# Side chains at the interface of a nanobody and a DUF6941 protein

The target is a DUF6941 family protein from Actinomycetes.

Target sequence: MASPLEVQLILCDAAQAEARTGKVHMLGAGWSVTSSPTQHAVALLIKVPWDRANQKLKLSLQLRDGDGKPVELSTDQGPASVQAEGDIEVGRPPGLAPGSMLDASFALNVPPLPLSPGRYEWHLDLAEKTESAFFTVR

Starting nanobody, numbered sequentially along the chain: EVQLVESGGGLVQPGRSLTLSCAASGFTNVLDPMGWYRQAPGKQRELVAAIVFTDKDYADSVKGRFTISRDNAKNSIYLQMNSLRPEDTALYYCAARDSLTERDYWGQGTQVTVSS

The two are predicted to dock like this:
Amino acid sequence: MASPLEVQLILCDAAQAEARTGKVHMLGAGWSVTSSPTQHAVALLIKVPWDRANQKLKLSLQLRDGDGKPVELSTDQGPASVQAEGDIEVGRPPGLAPGSMLDASFALNVPPLPLSPGRYEWHLDLAEKTESAFFTVR
Amino acid sequence: EVQLVESGGGLVQPGRSLTLSCAASGFTNVLDPMGWYRQAPGKQRELVAAIVFTDKDYADSVKGRFTISRDNAKNSIYLQMNSLRPEDTALYYCAARDSLTERDYWGQGTQVTVSS
Repeated sequence: MASPLEVQLILCDAAQAEARTGKVHMLGAGWSVTSSPTQHAVALLIKVPWDRANQKLKLSLQLRDGDGKPVELSTDQGPASVQAEGDIEVGRPPGLAPGSMLDASFALNVPPLPLSPGRYEWHLDLAEKTESAFFTVR
Repeated sequence: EVQLVESGGGLVQPGRSLTLSCAASGFTNVLDPMGWYRQAPGKQRELVAAIVFTDKDYADSVKGRFTISRDNAKNSIYLQMNSLRPEDTALYYCAARDSLTERDYWGQGTQVTVSS
């Protein structure tokens, strides 16, 4: 019964979401190879069906290594996973026809990370949907 | 949904030290930026120190004297203020940004007064 979500993950040098419009501003988008330390952004372009408006959708975004295991990095307070969790909710803007897809966008800006050379994955869970963006650190 | 509570402010003599604490209620992500801002009377609020994961940044005026740290298990950040000067007198605010929703959260502030 629930219509499917549509989502794209895009790796960028930098990104800024504009929540009121559902737009994301991206600089240096579309790469899949980078170097360390890796400062970057993950842009999330999301289309929410009209019938799922005004519902909280659970979101989880996690950095994983080439074996699919969560990346853990040393901090002053011990190892920590590189991840973010939360809920998103999108409304129905005025003037939009019923049945329209609703634009939502998010951007996760990531500080420089001391990643070892190898393959990596940003793994997204958004309600029932999963999506991944893969990249290589040289 | 996130509330920030500062503590540790007070009146101190020049050259002394203070530690400010900021506890966040509600969930925060390790990738959520957190930091300390200050506002002296008649001046604009200015960034003092910020932390994202392990990446730290400081205003030039406090480098070498102040240190920011984060305890992820306690959902807290700290500001160690050494060699305090009268010009450090200000209301110090804790701030956080939800990296997914881009909402900013502010504490009510804790007063630091450096005076003889």

All structures and binding effects here are computed, not measured.

## Binder loops along the target strands

The first mutant combines p.Leu31Pro and p.Ser99Pro. Binder Leu31, in CDR1, rests on target Val82, Gln83, Leu108 and Pro111, while CDR3's Ser99 only grazes the target. The predicted affinity falls far below that of the parent sequence, meaning the best design so far. No reliable pose emerges. Proline may distort either loop, but the swaps cannot be judged separately.

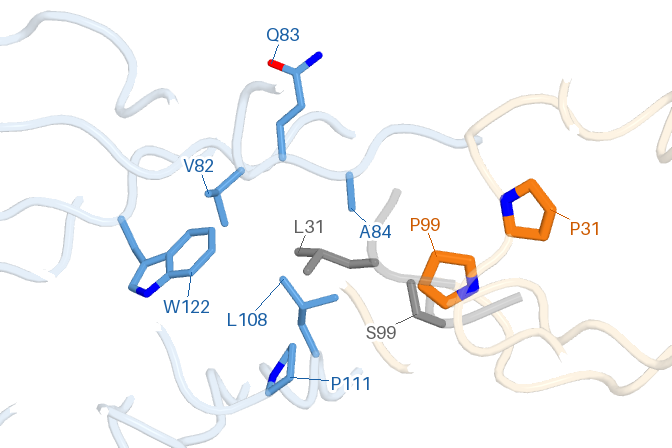
Swaps p.Leu31Pro and p.Ser99Pro on the parent pose, old side chains gray and new orange, with target residues including Val82 and Leu108 in blue. The close-ups each come from a single predicted structure, whose polar contacts are dashed; the text counts only contacts that most of the models share.

Next, p.Asp55Glu alters a CDR2 contact with target Pro111, and p.Leu100Ser a CDR3 contact with target Leu59, Ala84 and Glu85. This mutant is predicted to bind much more weakly than the parent sequence. It cannot be placed confidently, perhaps because serine lacks leucine's hydrophobic bulk, though either swap could be responsible.

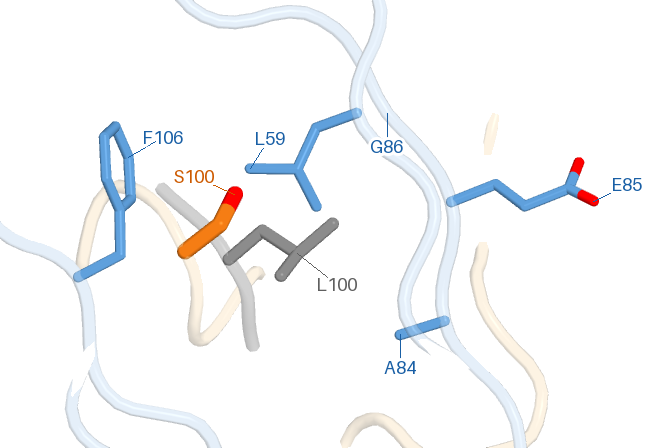
Swap p.Leu100Ser on the parent pose, near target Leu59, Ala84 and Glu85.

The swap p.Leu31Phe puts a ring where leucine meets target Val82, Gln83, Leu108 and Pro111. Modelled with the target, this mutant seems a far weaker binder and has no dependable pose. The larger side chain may not fit with the rest of CDR1 as it stands.

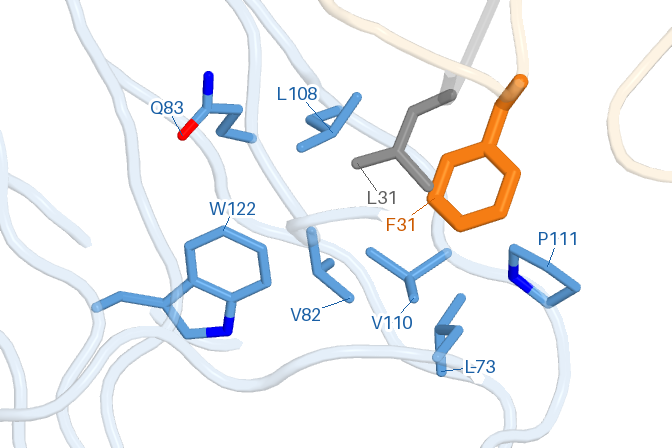
Swap p.Leu31Phe beside target Val82, Leu108 and Pro111.

## CDR2 and binder position 29

Now p.Asn29Ile accompanies p.Asp55Met. Binder Asn29, in CDR1, touches target Ala84 and hydrogen-bonds to the Glu85 backbone, while binder Asp55 meets target Pro111. With these swaps, predicted binding is diminished. Methionine keeps the proline contact, but isoleucine, whose side chain cannot hydrogen-bond, finds no steady partner. Binder Lys56 also loses its salt bridge to target Asp76, and both losses may contribute.

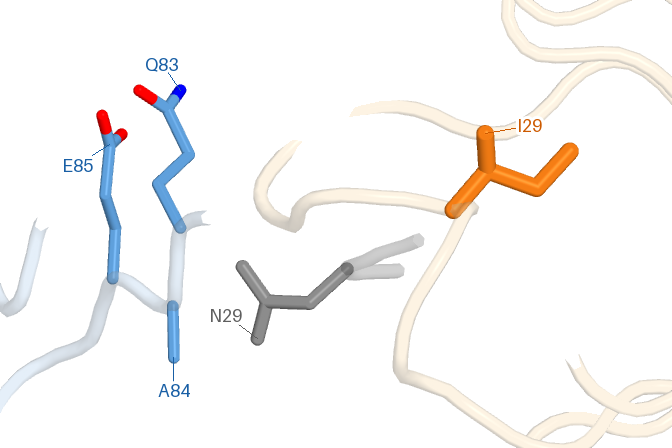
Swap p.Asn29Ile beside target Gln83, Ala84 and Glu85.

With p.Phe53Tyr, a hydroxyl joins the CDR2 ring lying against target Leu73, Thr75, Ala80, Val82 and Leu113. We'd expect weaker binding than the parent sequence's. Tyrosine keeps only Leu73 and Leu113 and adds target Pro114, suggesting that this largely nonpolar patch accommodates a hydroxyl poorly.

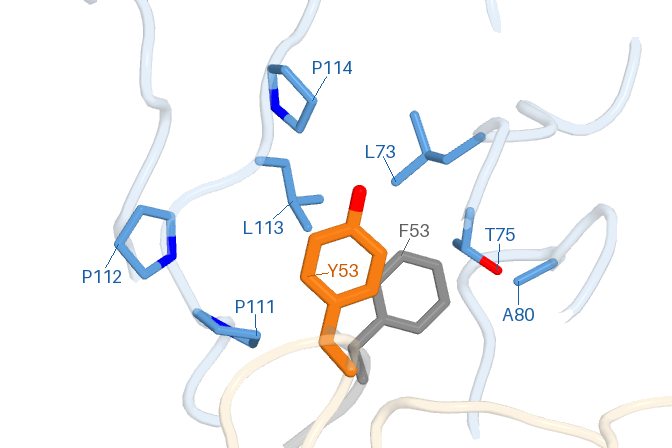
Swap p.Phe53Tyr among target Leu73, Leu113 and Pro114.

The swap p.Asn29Tyr replaces the small amide beside target Ala84 and Glu85. Its predicted influence on binding is about neutral. Tyrosine covers target Gln83 through Glu85 and hydrogen-bonds to the latter, but binder Phe53 leaves target Ala80 and Val82. Gains and losses may cancel, and the swap is not kept.

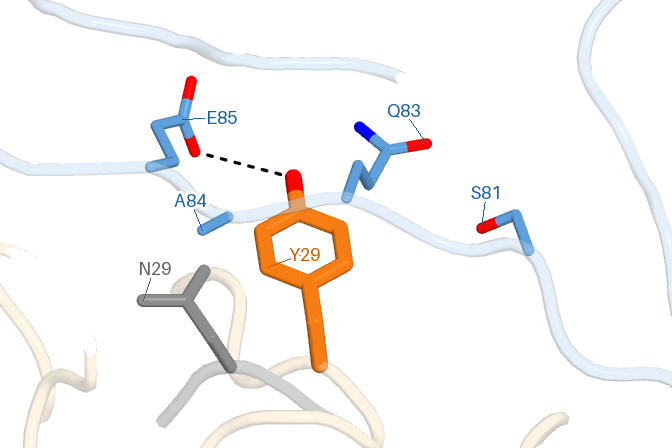
Swap p.Asn29Tyr along target Gln83, Ala84 and Glu85.

Together, p.Asn29Arg and p.Lys56Tyr replace the residues that hydrogen-bond to target Glu85 and form a salt bridge with target Asp76. The computed affinity trails the parent sequence's by a wide margin, and no credible pose results. Tyrosine cannot preserve the salt bridge, though arginine may also fit badly.

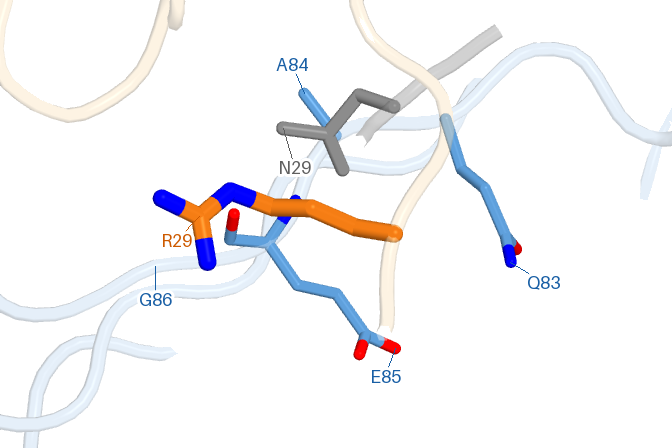
Swap p.Asn29Arg on the parent pose, near target Ala84 and Glu85.

In CDR2, p.Val52Glu puts a charge where valine touches target Pro111. This mutant is expected to bind more weakly than the parent sequence. The pose shifts and glutamate makes no lasting contact, plausibly because a carboxylate is a poor partner for proline's nonpolar ring.

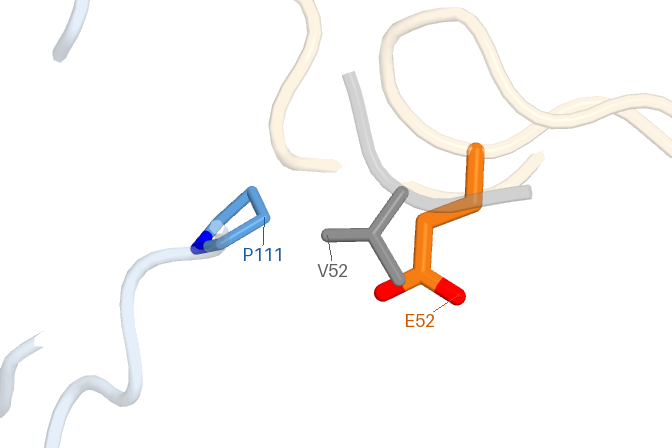
Swap p.Val52Glu near target Pro111.

## CDR1 and the target strand around Ala84

The next mutant pairs p.Asn29Tyr with p.Leu31Phe, replacing the asparagine at target Ala84 and Glu85 and the leucine at target Val82, Gln83, Leu108 and Pro111. Modelled in complex, it seems a stronger binder, and it becomes the parent sequence.

In a shifted pose, binder Tyr29 lies on target Ala84 and Leu108 and hydrogen-bonds to the Asn109 backbone. Binder Phe31 settles among target Leu73, Val82, Pro111 and Leu113, partly taking over from binder Phe53. Neither swap helps alone, so the rings probably depend on each other to support this arrangement.

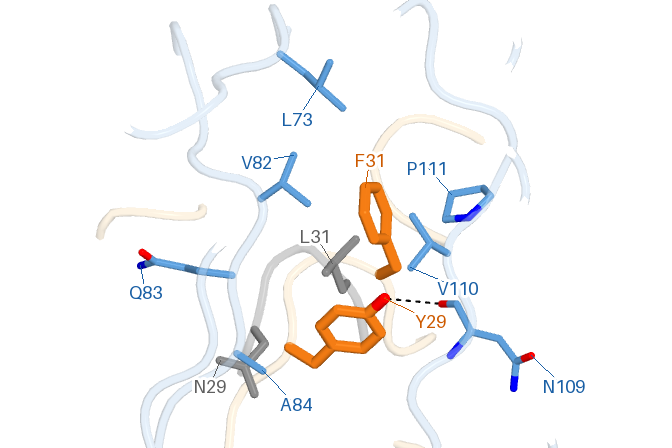
Swaps p.Asn29Tyr and p.Leu31Phe with target Leu73, Val82, Ala84, Asn109 and Pro111.

The swap p.Gly26Asp adds a carboxylate where CDR1 only brushes target Glu85 and Gly86. In its presence, predicted binding is enhanced, and it joins the parent sequence. Aspartate forms a salt bridge with target Lys58, which apparently outweighs sitting against the like-charged Glu85. The backbone hydrogen bond to target Glu85 also passes from binder Thr28 to Phe27.

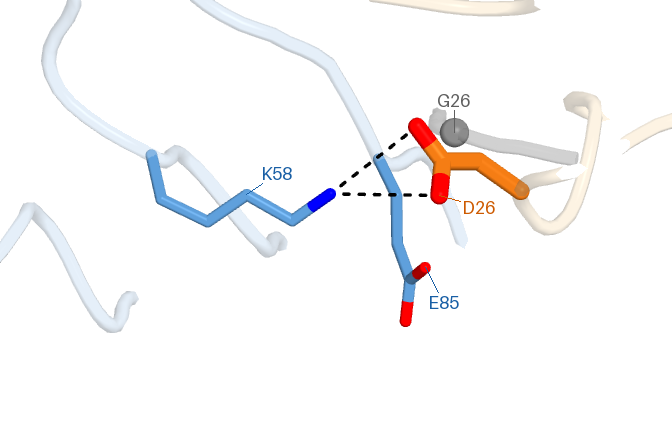
Swap p.Gly26Asp near target Lys58 and Glu85, with the old binder laid onto the new pose.

The reversion p.Tyr29Asn removes the ring contacting target Ala84, Leu108 and Asn109. We'd expect far weaker binding than the parent sequence's. No reliable pose remains, echoing the earlier mutant that paired Asn29 with Phe31 and suggesting again that this phenylalanine needs the tyrosine.

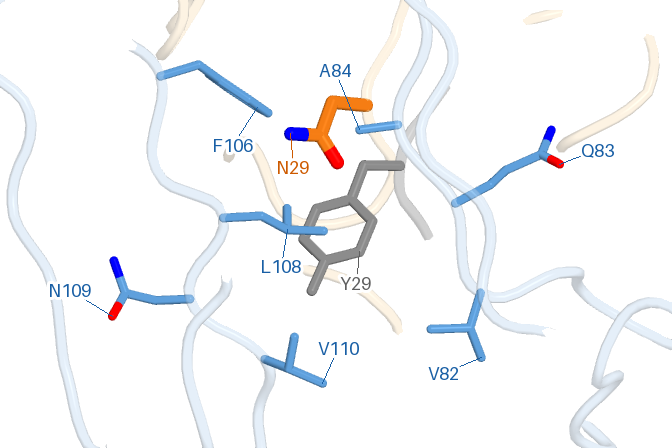
Swap p.Tyr29Asn near target Ala84, Leu108 and Asn109.

With p.Phe31Gly, the binder gives up the side chain nestled among target Leu73, Val82, Pro111 and Leu113. This swap is predicted to disfavor binding strongly. Glycine only skims Pro111 and the pose moves, probably because the hydrophobic patch is left unfilled and the loop is more flexible.

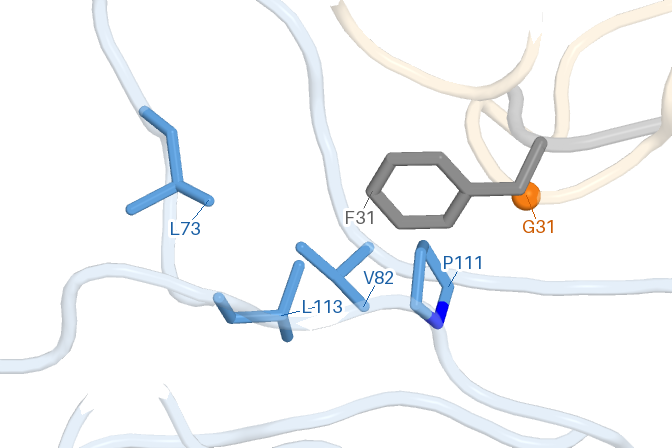
Swap p.Phe31Gly among target Leu73, Val82, Pro111 and Leu113.

## The flanking CDR2 and CDR3 contacts

The swap p.Phe53Leu replaces the ring now resting on target Leu73 and Thr75. The predicted affinity lags far behind the parent sequence's. Leucine holds Thr75 but misses Leu73, so hydrophobic character without the ring's reach seems insufficient.

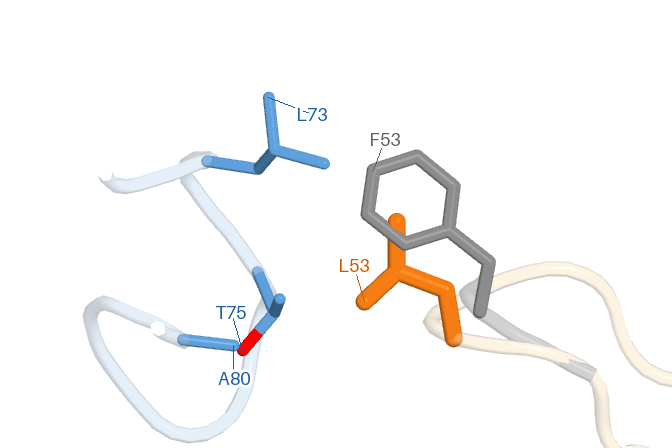
Swap p.Phe53Leu beside target Leu73, Thr75 and Ala80.

In CDR3, p.Glu102Gln neutralizes a residue in faint contact with target Gln16 and Ala17. Binding is predicted to be about on par with the parent sequence's. Glutamine hydrogen-bonds to the Ala17 backbone, but such a peripheral bond may merely replace one to water. The swap is not kept.

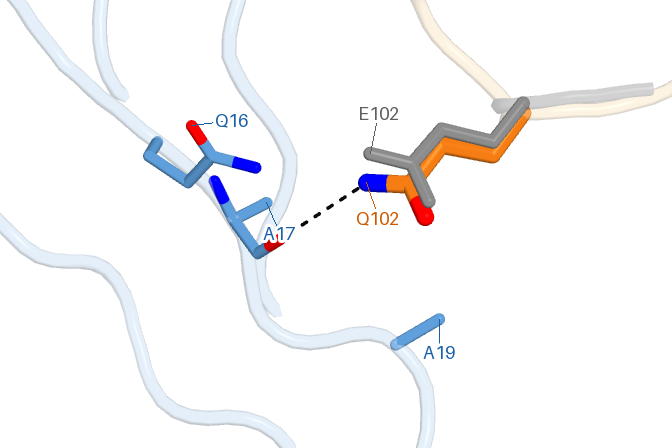
Swap p.Glu102Gln beside target Gln16 and Ala17.

Another mutant joins p.Tyr29Asn, at the contact with target Ala84, Leu108 and Asn109, to p.Leu100Ile, where leucine lies on target Leu59 and Phe106 through Leu108. In the model it seems a much weaker binder, with no trustworthy pose. The reversion behaves this way alone, so we learn little about isoleucine.

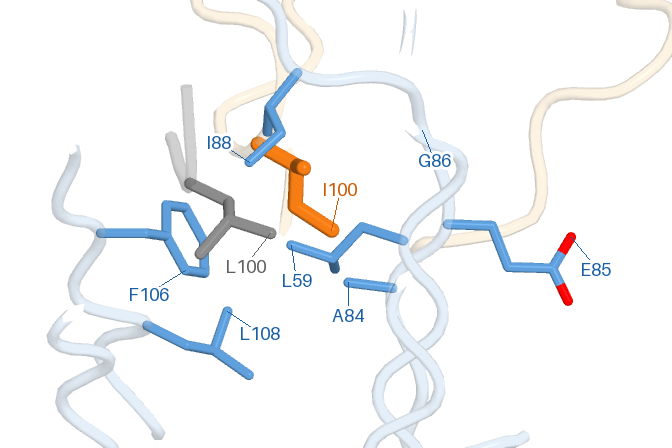
Swap p.Leu100Ile near target Leu59, Phe106 and Leu108.

## The middle of CDR1 and CDR3

The swap p.Val30Thr trades a methyl for a hydroxyl in a CDR1 residue that scarcely reaches target Ala80, Ser81 and Gln83. With it, predicted binding is greatly diminished, and the binder cannot be placed confidently. Valine's light contacts do not explain so large an effect.

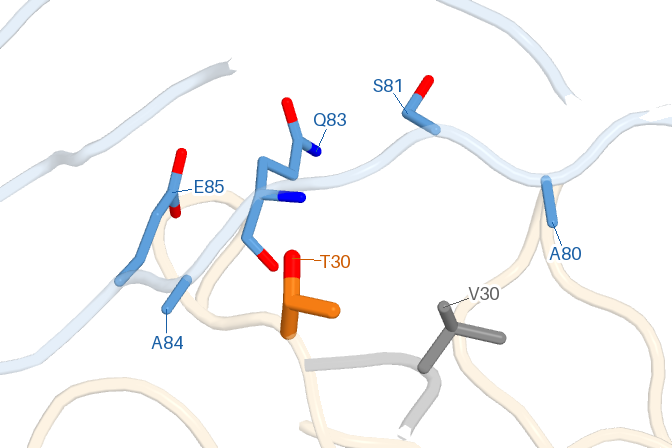
Swap p.Val30Thr on the parent pose, near target Ala80, Ser81 and Gln83.

In CDR3, p.Thr101Asn replaces a threonine leaning on target Phe106. We'd expect weaker binding than the parent sequence's. Asparagine merely brushes target Asp87, Ile88 and Phe106, perhaps because it lacks threonine's methyl group to set against the ring.

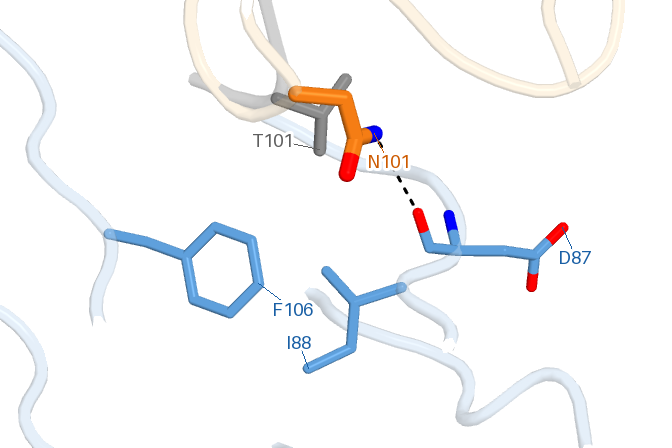
Swap p.Thr101Asn near target Asp87, Ile88 and Phe106.

With p.Tyr29Gln, a flexible amide replaces the ring at target Ala84, Leu108 and Asn109. The swap is computed to disfavor binding heavily. The pose shifts, and glutamine touches target Gln83 and Ala84 and hydrogen-bonds to the Glu85 backbone. It engages one strand, whereas tyrosine's value probably lies in bridging two.

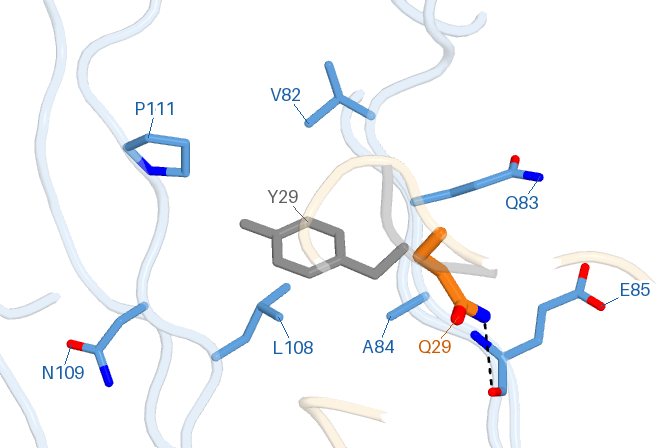
Swap p.Tyr29Gln with target Gln83, Ala84, Glu85, Leu108 and Asn109.

## The whole interface

The best design carries p.Gly26Asp, p.Asn29Tyr and p.Leu31Phe. It is predicted to bind far better than the starting nanobody, with moderate confidence in the modelled interface.

Final sequence: EVQLVESGGGLVQPGRSLTLSCAASDFTYVFDPMGWYRQAPGKQRELVAAIVFTDKDYADSVKGRFTISRDNAKNSIYLQMNSLRPEDTALYYCAARDSLTERDYWGQGTQVTVSS

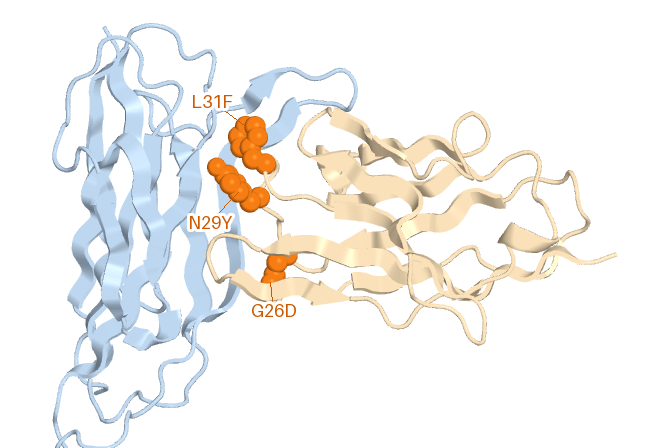
The final complex, target pale blue and binder pale orange, with the side chains from p.Gly26Asp, p.Asn29Tyr and p.Leu31Phe as orange spheres.

Against this target, the predictions favor a pair of aromatic residues in CDR1, introduced together. Binder Tyr29 spans the target strands bearing Ala84 and Leu108, while binder Phe31 covers target Leu73, Val82, Pro111 and Leu113. They also favor aspartate at binder position 26, opposite target Lys58.

Around this core, the models favor keeping binder Phe53 as a nonpolar ring on target Leu73 and Thr75, and binder Thr101 against target Phe106. Binder Val30 is worth keeping too, and probably the hydrophobic Leu100, although it is never swapped alone. They disfavor amides at binder position 29 alongside Phe31, glycine at 31, threonine at 30, tyrosine or leucine at 53, asparagine at 101 and, at least in the starting pose, a negative charge at 52.